The target is an RsaL-like HTH domain-containing protein from Rhodocyclales.

Target sequence: MARKGRAKVCKAITDPQTYRQATGLNQSAFWAPLGVTQSGGSRYESTGRAIPTPVALLLVLRDQGIINDEILEEARRTVDASRG

Starting antibody Fv, numbered sequentially along each chain: VH: QVQLVQSGAEVKKPGSSVKVSCKASGYTLDLSFINWVRQAPGQGLEWMGRVNLSNGNTDYAEKFKKRVTITADKSTSTAYMELSSLRSEDTAVYYCARSDVGRSALDYWGQGTLVTVSS VL: EIVLTQSPDFQSVTPKEKVTITCSANSAILLIYWYQQKPDQSPKLWVHGSGKLASGVPSRFSGSGSGTDFTLTINSLEAEDAATYYCHHFFLRTGTFGGGTKVEIK

Here is the predicted structure of the unmutated complex.
Amino acid sequence: MARKGRAKVCKAITDPQTYRQATGLNQSAFWAPLGVTQSGGSRYESTGRAIPTPVALLLVLRDQGIINDEILEEARRTVDASRG
Amino acid sequence: QVQLVQSGAEVKKPGSSVKVSCKASGYTLDLSFINWVRQAPGQGLEWMGRVNLSNGNTDYAEKFKKRVTITADKSTSTAYMELSSLRSEDTAVYYCARSDVGRSALDYWGQGTLVTVSS
Amino acid sequence: EIVLTQSPDFQSVTPKEKVTITCSANSAILLIYWYQQKPDQSPKLWVHGSGKLASGVPSRFSGSGSGTDFTLTINSLEAEDAATYYCHHFFLRTGTFGGGTKVEIK
């Protein structure tokens, strides 16, 4: 068995509503930087709908402070320009 | 609205430690990092590290990692920076500065604390 | 490790003339911040990474750049703009400042 530490659970994934409420952000402000609409975020919070892996990866990176909303907003500018 | 008030100036001998406090007040302090930045006389700014006021998580600049300890007391909204094994080149003004957890900008700064290290 | 090199270290400029301050990174970065510091004062956030001016900053200031090269511009220098300006980068849980550019009125 390769020795590796057990990965820590990210509360932004397991209980996104409680996590978001602790930040003080509304649904639009919390979810939009991740490319998720307010209504999509609401469903992740209330219905237990599985968070897609790409969004979950971003939630983990943001929770760890590796990225933040400002970086996500700057990356979004490139996404928007690439779809133009 | 956001205000950062630091502890007073200190004079220290080489080899000792100093602990500077930074009390934060204002709107929504739970969503903040407190950063520590120093400035030696006539020199530029050096980022030393930061602490998340909500959970106590820290990030340190490599240069200071072995000698600095940054902590937070959530109940008082106060951050602390302790620098050990002081040398004369640690003489500087030490600032605390706030950043939002969603941003990296240092948008509010304390008044600075002069730490003088002399024999 | 990201290193930010500011240029020039110092400039003395006639009022109403344009001031250009550069900040060059040793590898590509997404954005940087600018801070203004006057003697015996704490630094102040001056320009956000997006190029947006901080609250109270006059419109004669602008920030631009991408990749490794970033610029702070004062399009018509006023006496109150005499100060030292620092660029700052923060990414991957670590930050660094440029060495500073001191601007004086000639």
């Amino acid at each position: 068995m390769a020795r590796k530490g057990r990965a820590k659970v990210c509360k932004a994934i397991t209980d996104p509503q409680t996590y978001r409420q602790a930040t003080g952000l509304n649904q639009s402000a919390f979810w939009a930087p991740l490319g998720v609409t307010q209504s999509g975020g609401s469903r992740y919070e209330s219905t237990g709908r599985a968070i897609p892996t790409p969004v979950a990866l971003l939630l983990v990176l943001r929770d760890q402070g590796i990225i933040n909303d400002e970086i996500l907003e700057e990356a979004r500018r490139t996404v928007d320009a690439s779809r133009g | 609205q956001v205000q950062l008030v630091q502890s007073g100036a200190e004079v220290k001998k080489p080899g000792s430690s100093v602990k500077v406090s930074c009390k934060a007040s204002g709107y929504t302090l739970d969503l903040s990092f407190i950063n520590w930045v120093r400035q030696a006389p006539g020199q530029g700014l050096e980022w030393m590290g930061r602490v998340n006021l909500s959970n106590g998580n820290t990030d340190y600049a490599e240069k200071f990692k072995k000698r600095v300890t940054i902590t937070a007391d959530k109940s008082t909204s106060t951050a602390y920076m302790e620098l050990s094994s002081l040398r004369s080149e640690d003489t500087a003004v030490y600032y605390c500065a706030r950043s939002d957890v969603g941003r990296s900008a240092l948008d509010y700064w304390g008044q600075g604390t002069l730490v003088t290290v002399s024999s | 490790e990201i290193v930010l090199t500011q240029s020039p270290d110092f400039q003395s400029v006639t009022p109403k003339e344009k001031v250009t301050i550069t900040c060059s990174a040793n590898s590509a970065i997404l954005l940087i911040y600018w801070y203004q510091q006057k003697p015996d004062q704490s630094p102040k956030l001056w320009v956000h990474g997006s190029g947006k001016l901080a609250s109270g900053v006059p419109s004669r200031f602008s920030g631009s750049g991408s990749g490794t090269d970033f610029t702070l511009t004062i399009n018509s220098l006023e006496a109150e703009d005499a100060a030292t300006y620092y660029c700052h980068h923060f990414f991957l849980r670590t930050g660094t400042f440029g060495g500073g550019t001191k601007v004086e009125i000639k």

Every structure and every effect on binding described here is predicted by computation, not measured.

What happens when the starting antibody takes VH Thr28→Asn + VH Gly102→Val + VL Thr94→Arg?

The result is expected to be a weaker binder, so the start remains the working design. The edits put an amide in CDR-H1, a branched hydrophobic side chain in CDR-H3 and a positive charge in CDR-L3. Neither antibody can be placed reliably on the target, so contacts cannot explain the decline.

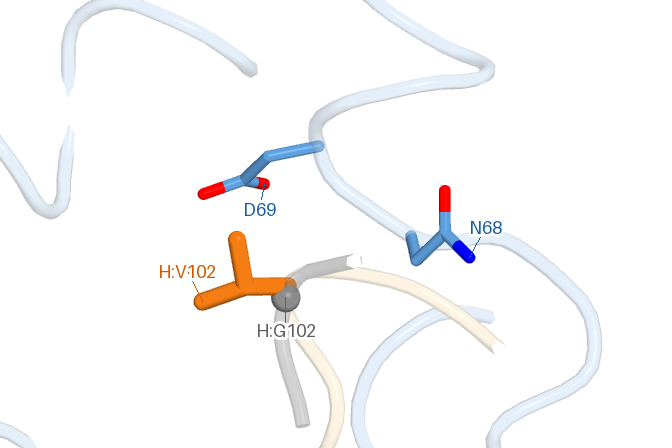
VH Gly102→Val is shown with the old side chain in gray, the new one in orange, and target Asn68 and Asp69 in blue. Here and below, any dashes link polar atoms that lie close in one sampled model; some don't hold up in repeat predictions, and the text doesn't count them.

How does VH Gly102→Val + VH Ser104→Gly + VL Leu92→Gly fare?

This combination is predicted to be neutral and is not kept. It moves a flexible glycine along CDR-H3 and strips a hydrophobic side chain from CDR-L3, but how the antibody meets the target stays uncertain.

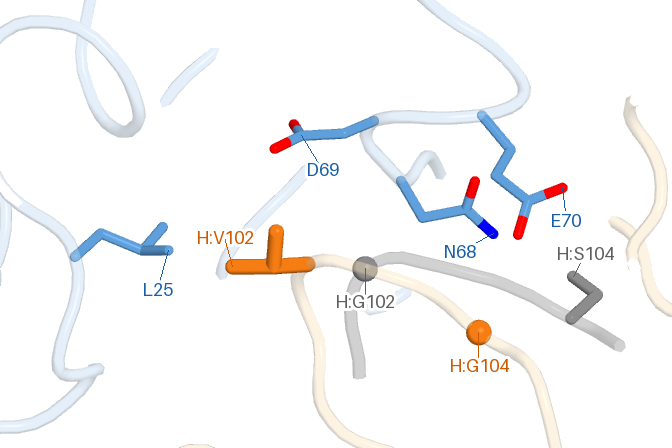
VH Gly102→Val + VH Ser104→Gly appear with target Leu25, Asn68, Asp69 and Glu70.

Does VH Asn52→Lys, alone in CDR-H2, make a difference?

It leaves predicted binding about where it was, and the start is retained. Lysine offers more reach than asparagine and adds a positive charge, but there is still no dependable model of the complex in which to assign it a partner.

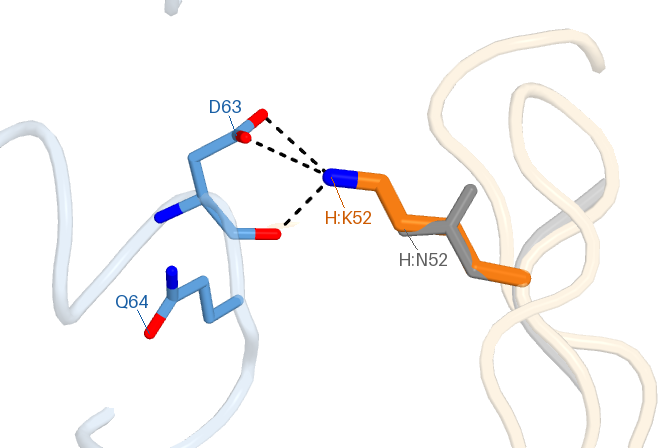
VH Asn52→Lys is drawn near target Asp63 and Gln64, with the old binder laid onto the new pose.

What comes of VH Arg103→Ala + VL Leu31→Arg?

The pair is predicted to impair binding and is dropped. In effect, it moves an arginine from CDR-H3 to CDR-L1 at the expense of a leucine. With the binding geometry unresolved, the cost cannot be traced to either site.

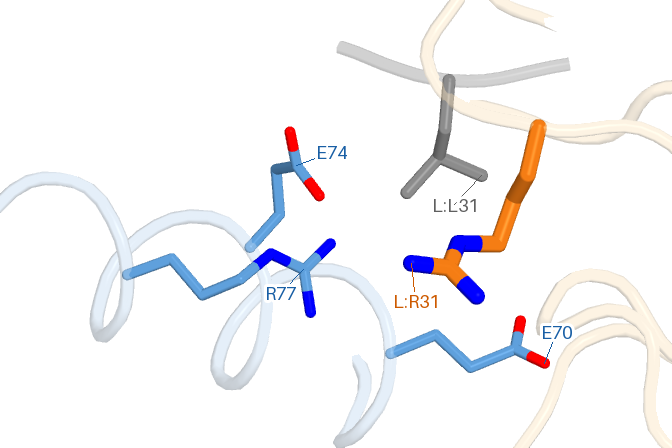
VL Leu31→Arg is shown with target Glu70, Glu74 and Arg77.

And VL Tyr33→Arg + VL Leu92→Met?

This variant is inferior by the score, leaving the working design unchanged. CDR-L1 trades an aromatic ring for a charge, while CDR-L3 gets a more flexible hydrophobic side chain. Again, no trustworthy placement is available to supply a reason.

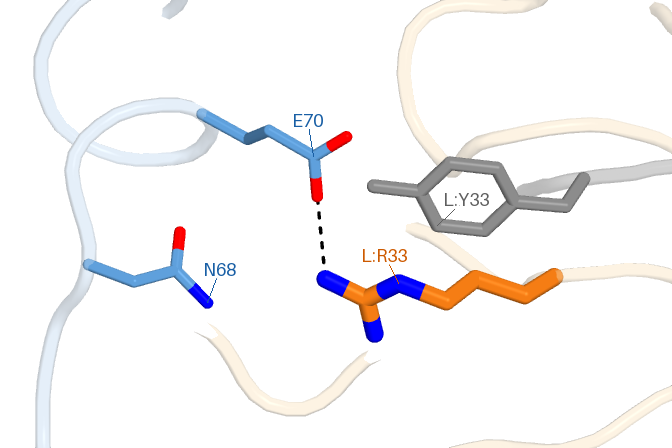
VL Tyr33→Arg appears beside target Asn68 and Glu70.

What is the effect of VH Thr28→Asn + VH Ser54→Gly + VH Gly102→Thr?

The set is predicted to improve binding and gives a new working design, now with a well-defined position on the target. In CDR-H3, VH Thr102 forms backbone-to-backbone hydrogen bonds with target Asp69 and Glu70 and rests against Asp69. VH Asn28 in CDR-H1 and Gly54 in CDR-H2 make no consistent contact at this stage. Threonine may steady a loop that glycine left mobile, although the round does not separate the three edits.

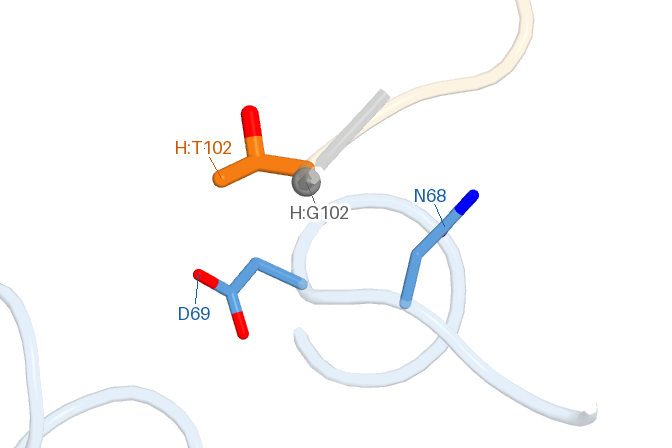
VH Gly102→Thr is drawn with target Asn68 and Asp69.

How does this design respond to VH Asn52→Lys + VH Ser104→Gly + VL Leu92→Gly?

It is expected to become a stronger binder, and all three edits are carried forward. Where VH Asn52 had no regular partner, lysine forms a salt bridge with target Asp63 and a hydrogen bond to its backbone. VL Leu92 only grazed target Ile66, whereas glycine bonds to it backbone to backbone. VH position 104 gives up hydrogen bonds to target Asn68 and Glu70.

Elsewhere, VH Leu31 settles against target Tyr19 and Ala22, and VH Phe33 against target Gly65. VL Arg93 leaves that glycine, and VH Thr102 loses its bond to target Glu70. All three edits appeared earlier in neutral rounds, which suggests that their value depends on the surrounding sequence.

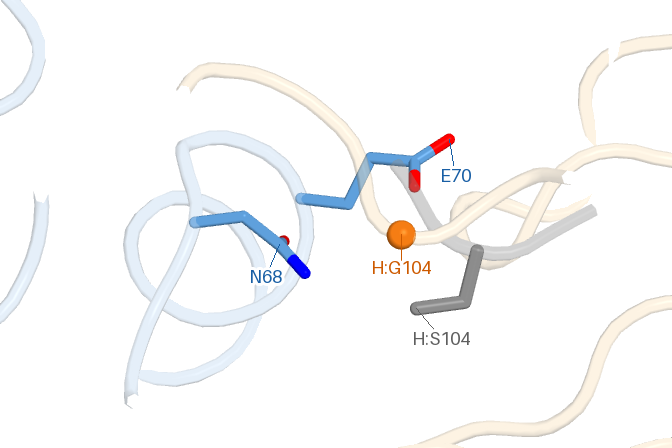
VH Ser104→Gly is shown next to target Asn68 and Glu70.

What does VL Gly51→Ser do in CDR-L2?

The edit is predicted to be beneficial and joins the working design. Neither residue holds a contact with the target, but the neighbors shift. VL Lys52 gains a salt bridge to target Glu73, and VL His48 lies against target Glu70 as VL Tyr33 loses its hydrogen bond and packing there. Serine may act indirectly, by restricting the shape of the loop.

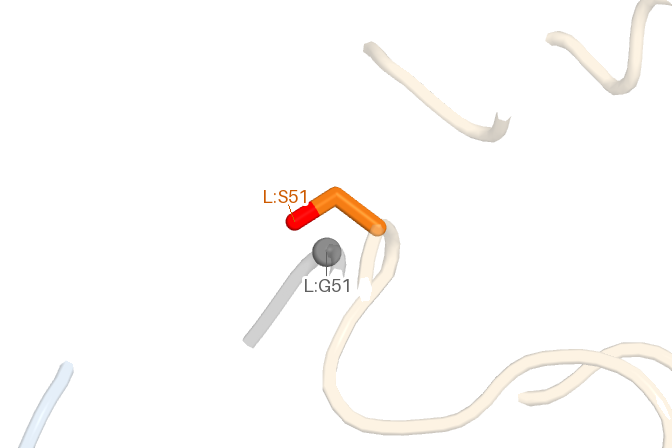
VL Gly51→Ser is shown with no target residue close enough to draw.

Does VL Phe90→Ile in CDR-L3 change anything?

The score is essentially level, so phenylalanine stays. Its ring only brushes target Gly65 and Ile71, and isoleucine keeps a faint contact with Ile71. Either hydrophobic residue seems adequate at this marginal contact.

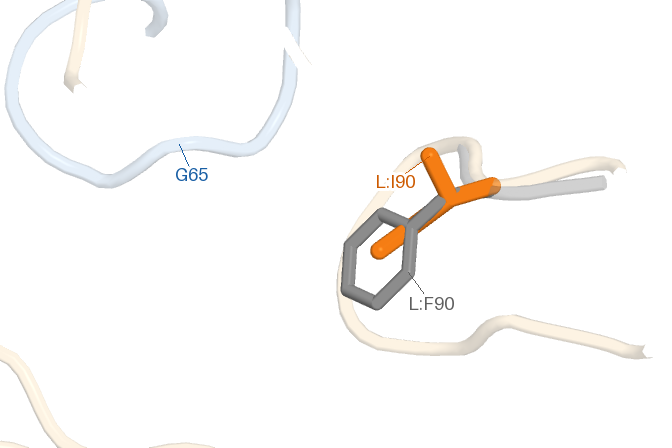
VL Phe90→Ile appears with target Gly65.

What about VL Gly92→Gln in the same loop?

It is predicted to be strongly deleterious and is discarded. The backbone hydrogen bond to target Ile66 survives, and VL Tyr33 even regains its hold on target Glu70, so the contacts do not account for the drop. One possibility is that a side chain here strains a close backbone approach that glycine makes easily.

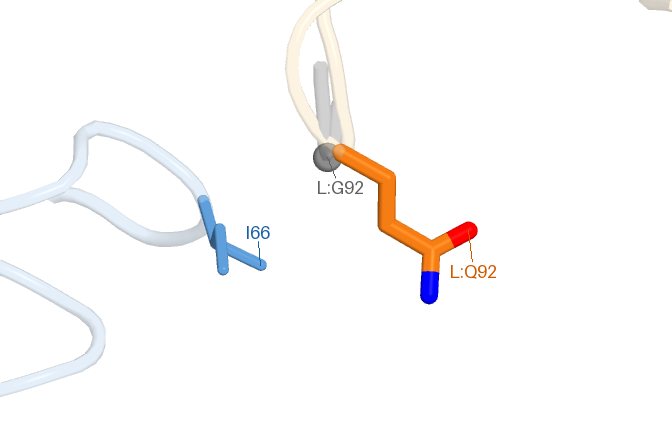
VL Gly92→Gln is drawn beside target Ile66.

How does VH Thr102→Ser + VH Arg103→Val + VL Phe91→Tyr turn out?

A weaker binder is expected, and none of the edits is kept. VH Ser102 preserves the backbone bond to target Asp69 and adds another hydrogen bond to it, while VH Val103, like the arginine, only skims the target. In CDR-L3, VL Phe91 lay against target Ile71, but the more polar tyrosine loses that contact, and the bond from VL Gly92 to target Ile66 goes too. These losses may outweigh new links from VL Tyr33 to target Asn68 and from VL Lys52 to target Glu70.

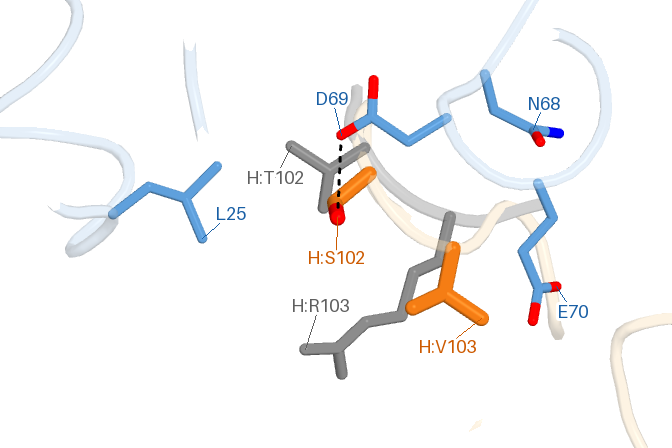
VH Thr102→Ser + VH Arg103→Val are shown among target Leu25, Asn68, Asp69 and Glu70.

What follows from VH Val101→Lys + VL Lys52→Leu + VL Gly92→Leu?

Together they are predicted to impair binding severely, so the working design stands. The variant no longer has a reliable placement on the target. Each replaced residue had a role: VH Val101 in CDR-H3 pressed against target Asp63, VL Lys52 paired with target Glu73, and VL Gly92 bonded to target Ile66. Leucine cannot form a salt bridge, but the damage cannot be assigned to any single edit.

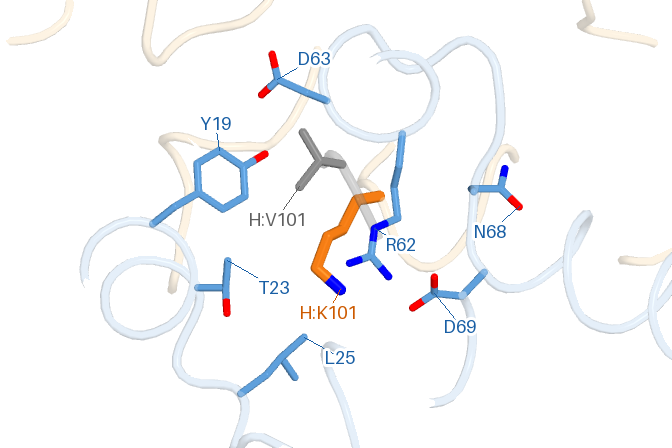
VH Val101→Lys is drawn with target Tyr19, Thr23, Leu25, Arg62, Asp63, Asn68 and Asp69.

Where does VH Asn57→Tyr + VL His48→Tyr + VL Phe91→Met lead?

It gives a design that is inferior by the score and is set aside. In CDR-H2, VH position 57 merely swaps a glancing contact with target Lys8 for one with Gln64. VL Met91 still meets target Ile71, as phenylalanine did. The framework residue VL His48 had hydrogen-bonded to and packed against target Glu70, which tyrosine hardly reaches. That may be the cost, although VH Gly104 and VL Tyr33 pick up bonds to the same glutamate.

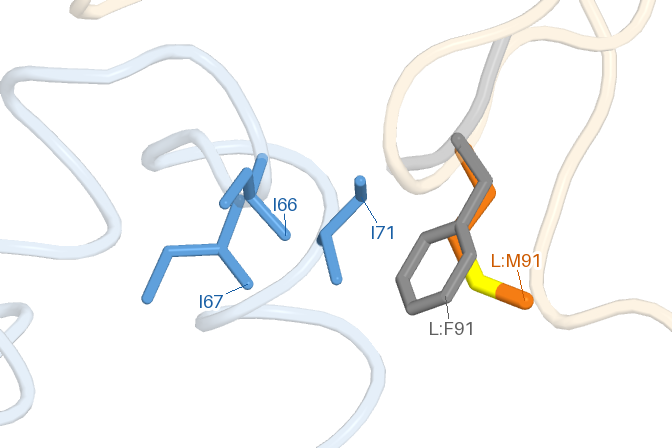
VL Phe91→Met appears with target Ile66, Ile67 and Ile71.

What does VH Asn55→Ser + VH Asp100→Thr bring?

The pair is predicted to be beneficial and is adopted. VH Asn55 in CDR-H2 lightly touched target Lys8, VH Asp100 in CDR-H3 had no lasting contact, and neither replacement engages the target. Nearby, however, VH Thr102 packs against target Asp69, while target Glu70 gains a salt bridge from VH Arg103 and a backbone hydrogen bond from VH Gly104 as it parts from VL His48. Removing a negative charge may help CDR-H3 approach this acidic stretch, though that edit is not tested alone.

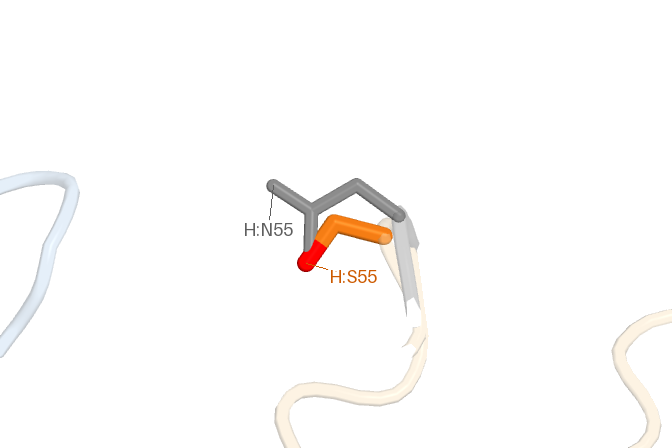
VH Asn55→Ser is shown without target residues, as none lies near enough.

Does VH Thr58→Ala + VL Ile32→Val matter?

The variant is superior by the score and becomes the working design. Both edits trim side chains, in CDR-H2 and CDR-L1 respectively, that have no stable target contact before or after. The only new contact is VH Arg103 lying against target Glu70, so a subtle adjustment of the loops is plausible but unproven.

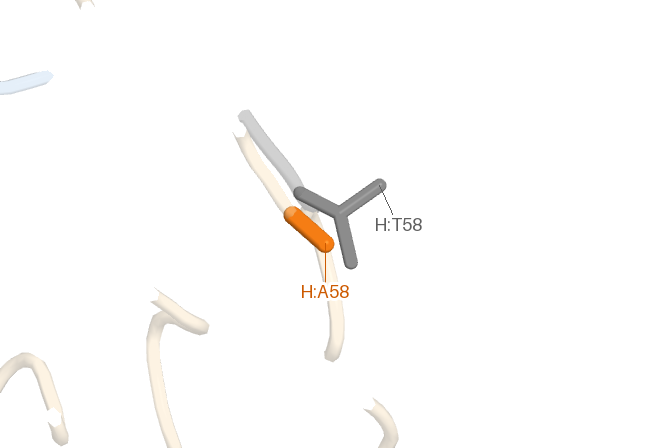
VH Thr58→Ala is pictured with no target residue in drawing range.

How does VH Phe33→Asn + VH Gly104→Tyr + VH Ala105→Lys compare?

It is predicted to be deleterious and is not carried forward. In CDR-H1, the VH Phe33 ring covered target Gly65, a contact the small polar asparagine lacks. VH Arg50 also stops packing there, as does VH Thr102 at target Asp69. In CDR-H3, VH Tyr104 keeps the backbone bond to target Glu70, VH Lys105 adds one where alanine scarcely touched, and VH Arg103 gains contacts with target Asp69 and Glu73. These gains apparently fail to repay the lost packing.

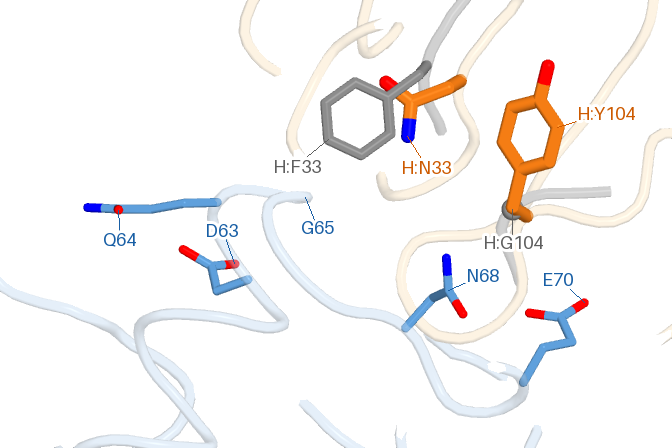
VH Gly104→Tyr + VH Phe33→Asn are drawn with target Asp63, Gln64, Gly65, Asn68 and Glu70.

What results from VH Gly104→Asn + VL Phe90→Trp?

This is expected to be a much weaker binder, and both edits are dropped. VH Asn104 retains the backbone bond to target Glu70 and leans on Asn68, while VL Trp90 loses even the light contacts of phenylalanine. VH Arg103, VH Ala105 and VL Leu30 gain contacts, but packing is lost between VH Arg50 and target Gly65 and between VL Phe91 and target Ile71, as is the bond from VL Gly92 to target Ile66. The added bulk may displace CDR-L3.

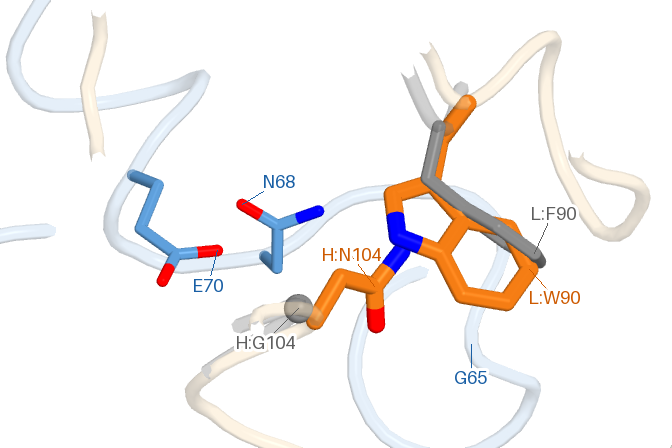
VH Gly104→Asn + VL Phe90→Trp appear with target Gly65, Asn68 and Glu70.

Which design comes out best overall?

It is the working design reached with VH Thr58→Ala + VL Ile32→Val, which is predicted to bind far better than the start. Its new residues are VH Asn28, Lys52, Gly54, Ser55, Ala58, Thr100, Thr102 and Gly104, and VL Val32, Ser51 and Gly92.

Final sequence: VH: QVQLVQSGAEVKKPGSSVKVSCKASGYNLDLSFINWVRQAPGQGLEWMGRVKLGSGNADYAEKFKKRVTITADKSTSTAYMELSSLRSEDTAVYYCARSTVTRGALDYWGQGTLVTVSS VL: EIVLTQSPDFQSVTPKEKVTITCSANSAILLVYWYQQKPDQSPKLWVHGSSKLASGVPSRFSGSGSGTDFTLTINSLEAEDAATYYCHHFFGRTGTFGGGTKVEIK

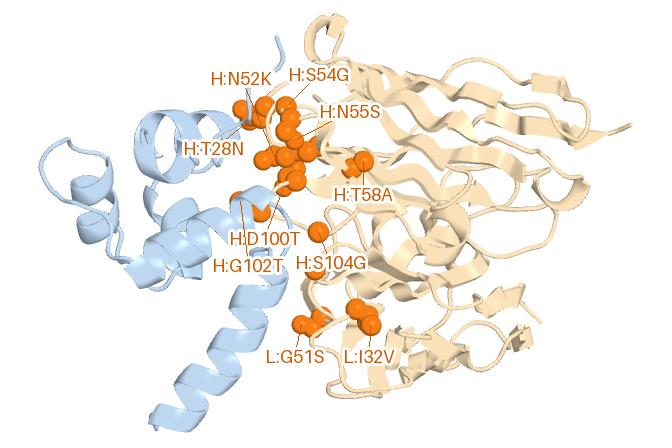
The whole final complex shows the target in pale blue, the binder in pale orange, and side chains that differ from the start as orange spheres.

What does this target want from a binder?

The predictions favor a grip centered on target Arg62 through Glu74, with positive or hydrogen-bonding groups placed at its acids. VH Lys52 pairs with target Asp63 and VL Lys52 with target Glu73, while VL Tyr33 and VH Arg103 meet target Glu70. They also favor small residues where the binder's backbone makes the bond: VH Thr102 at target Asp69, VH Gly104 at target Glu70 and VL Gly92 at target Ile66.

Hydrophobic and long side chains supply most of the modelled packing. VH Phe33 and Arg50 cover target Gly65, VH Val101 meets target Asp63, and VL Leu31 and Phe91 flank target Ile71. VL Arg93 rests on target Ile66 and VL Leu30 on target Glu74, while VH Asn28 and Leu31 reach the helix bearing target Ala22.

The clearest thing to avoid is replacing VL Gly92, where glutamine alone carries a large predicted cost. Less certainly, because the edits came in groups, the predictions disfavor adding bulk at VL 90 and VH 104, making VH Phe33 or VL Phe91 more polar, and removing the charge of VL Lys52. They favor keeping these anchors intact and making modest edits beside them, as with VL Ser51.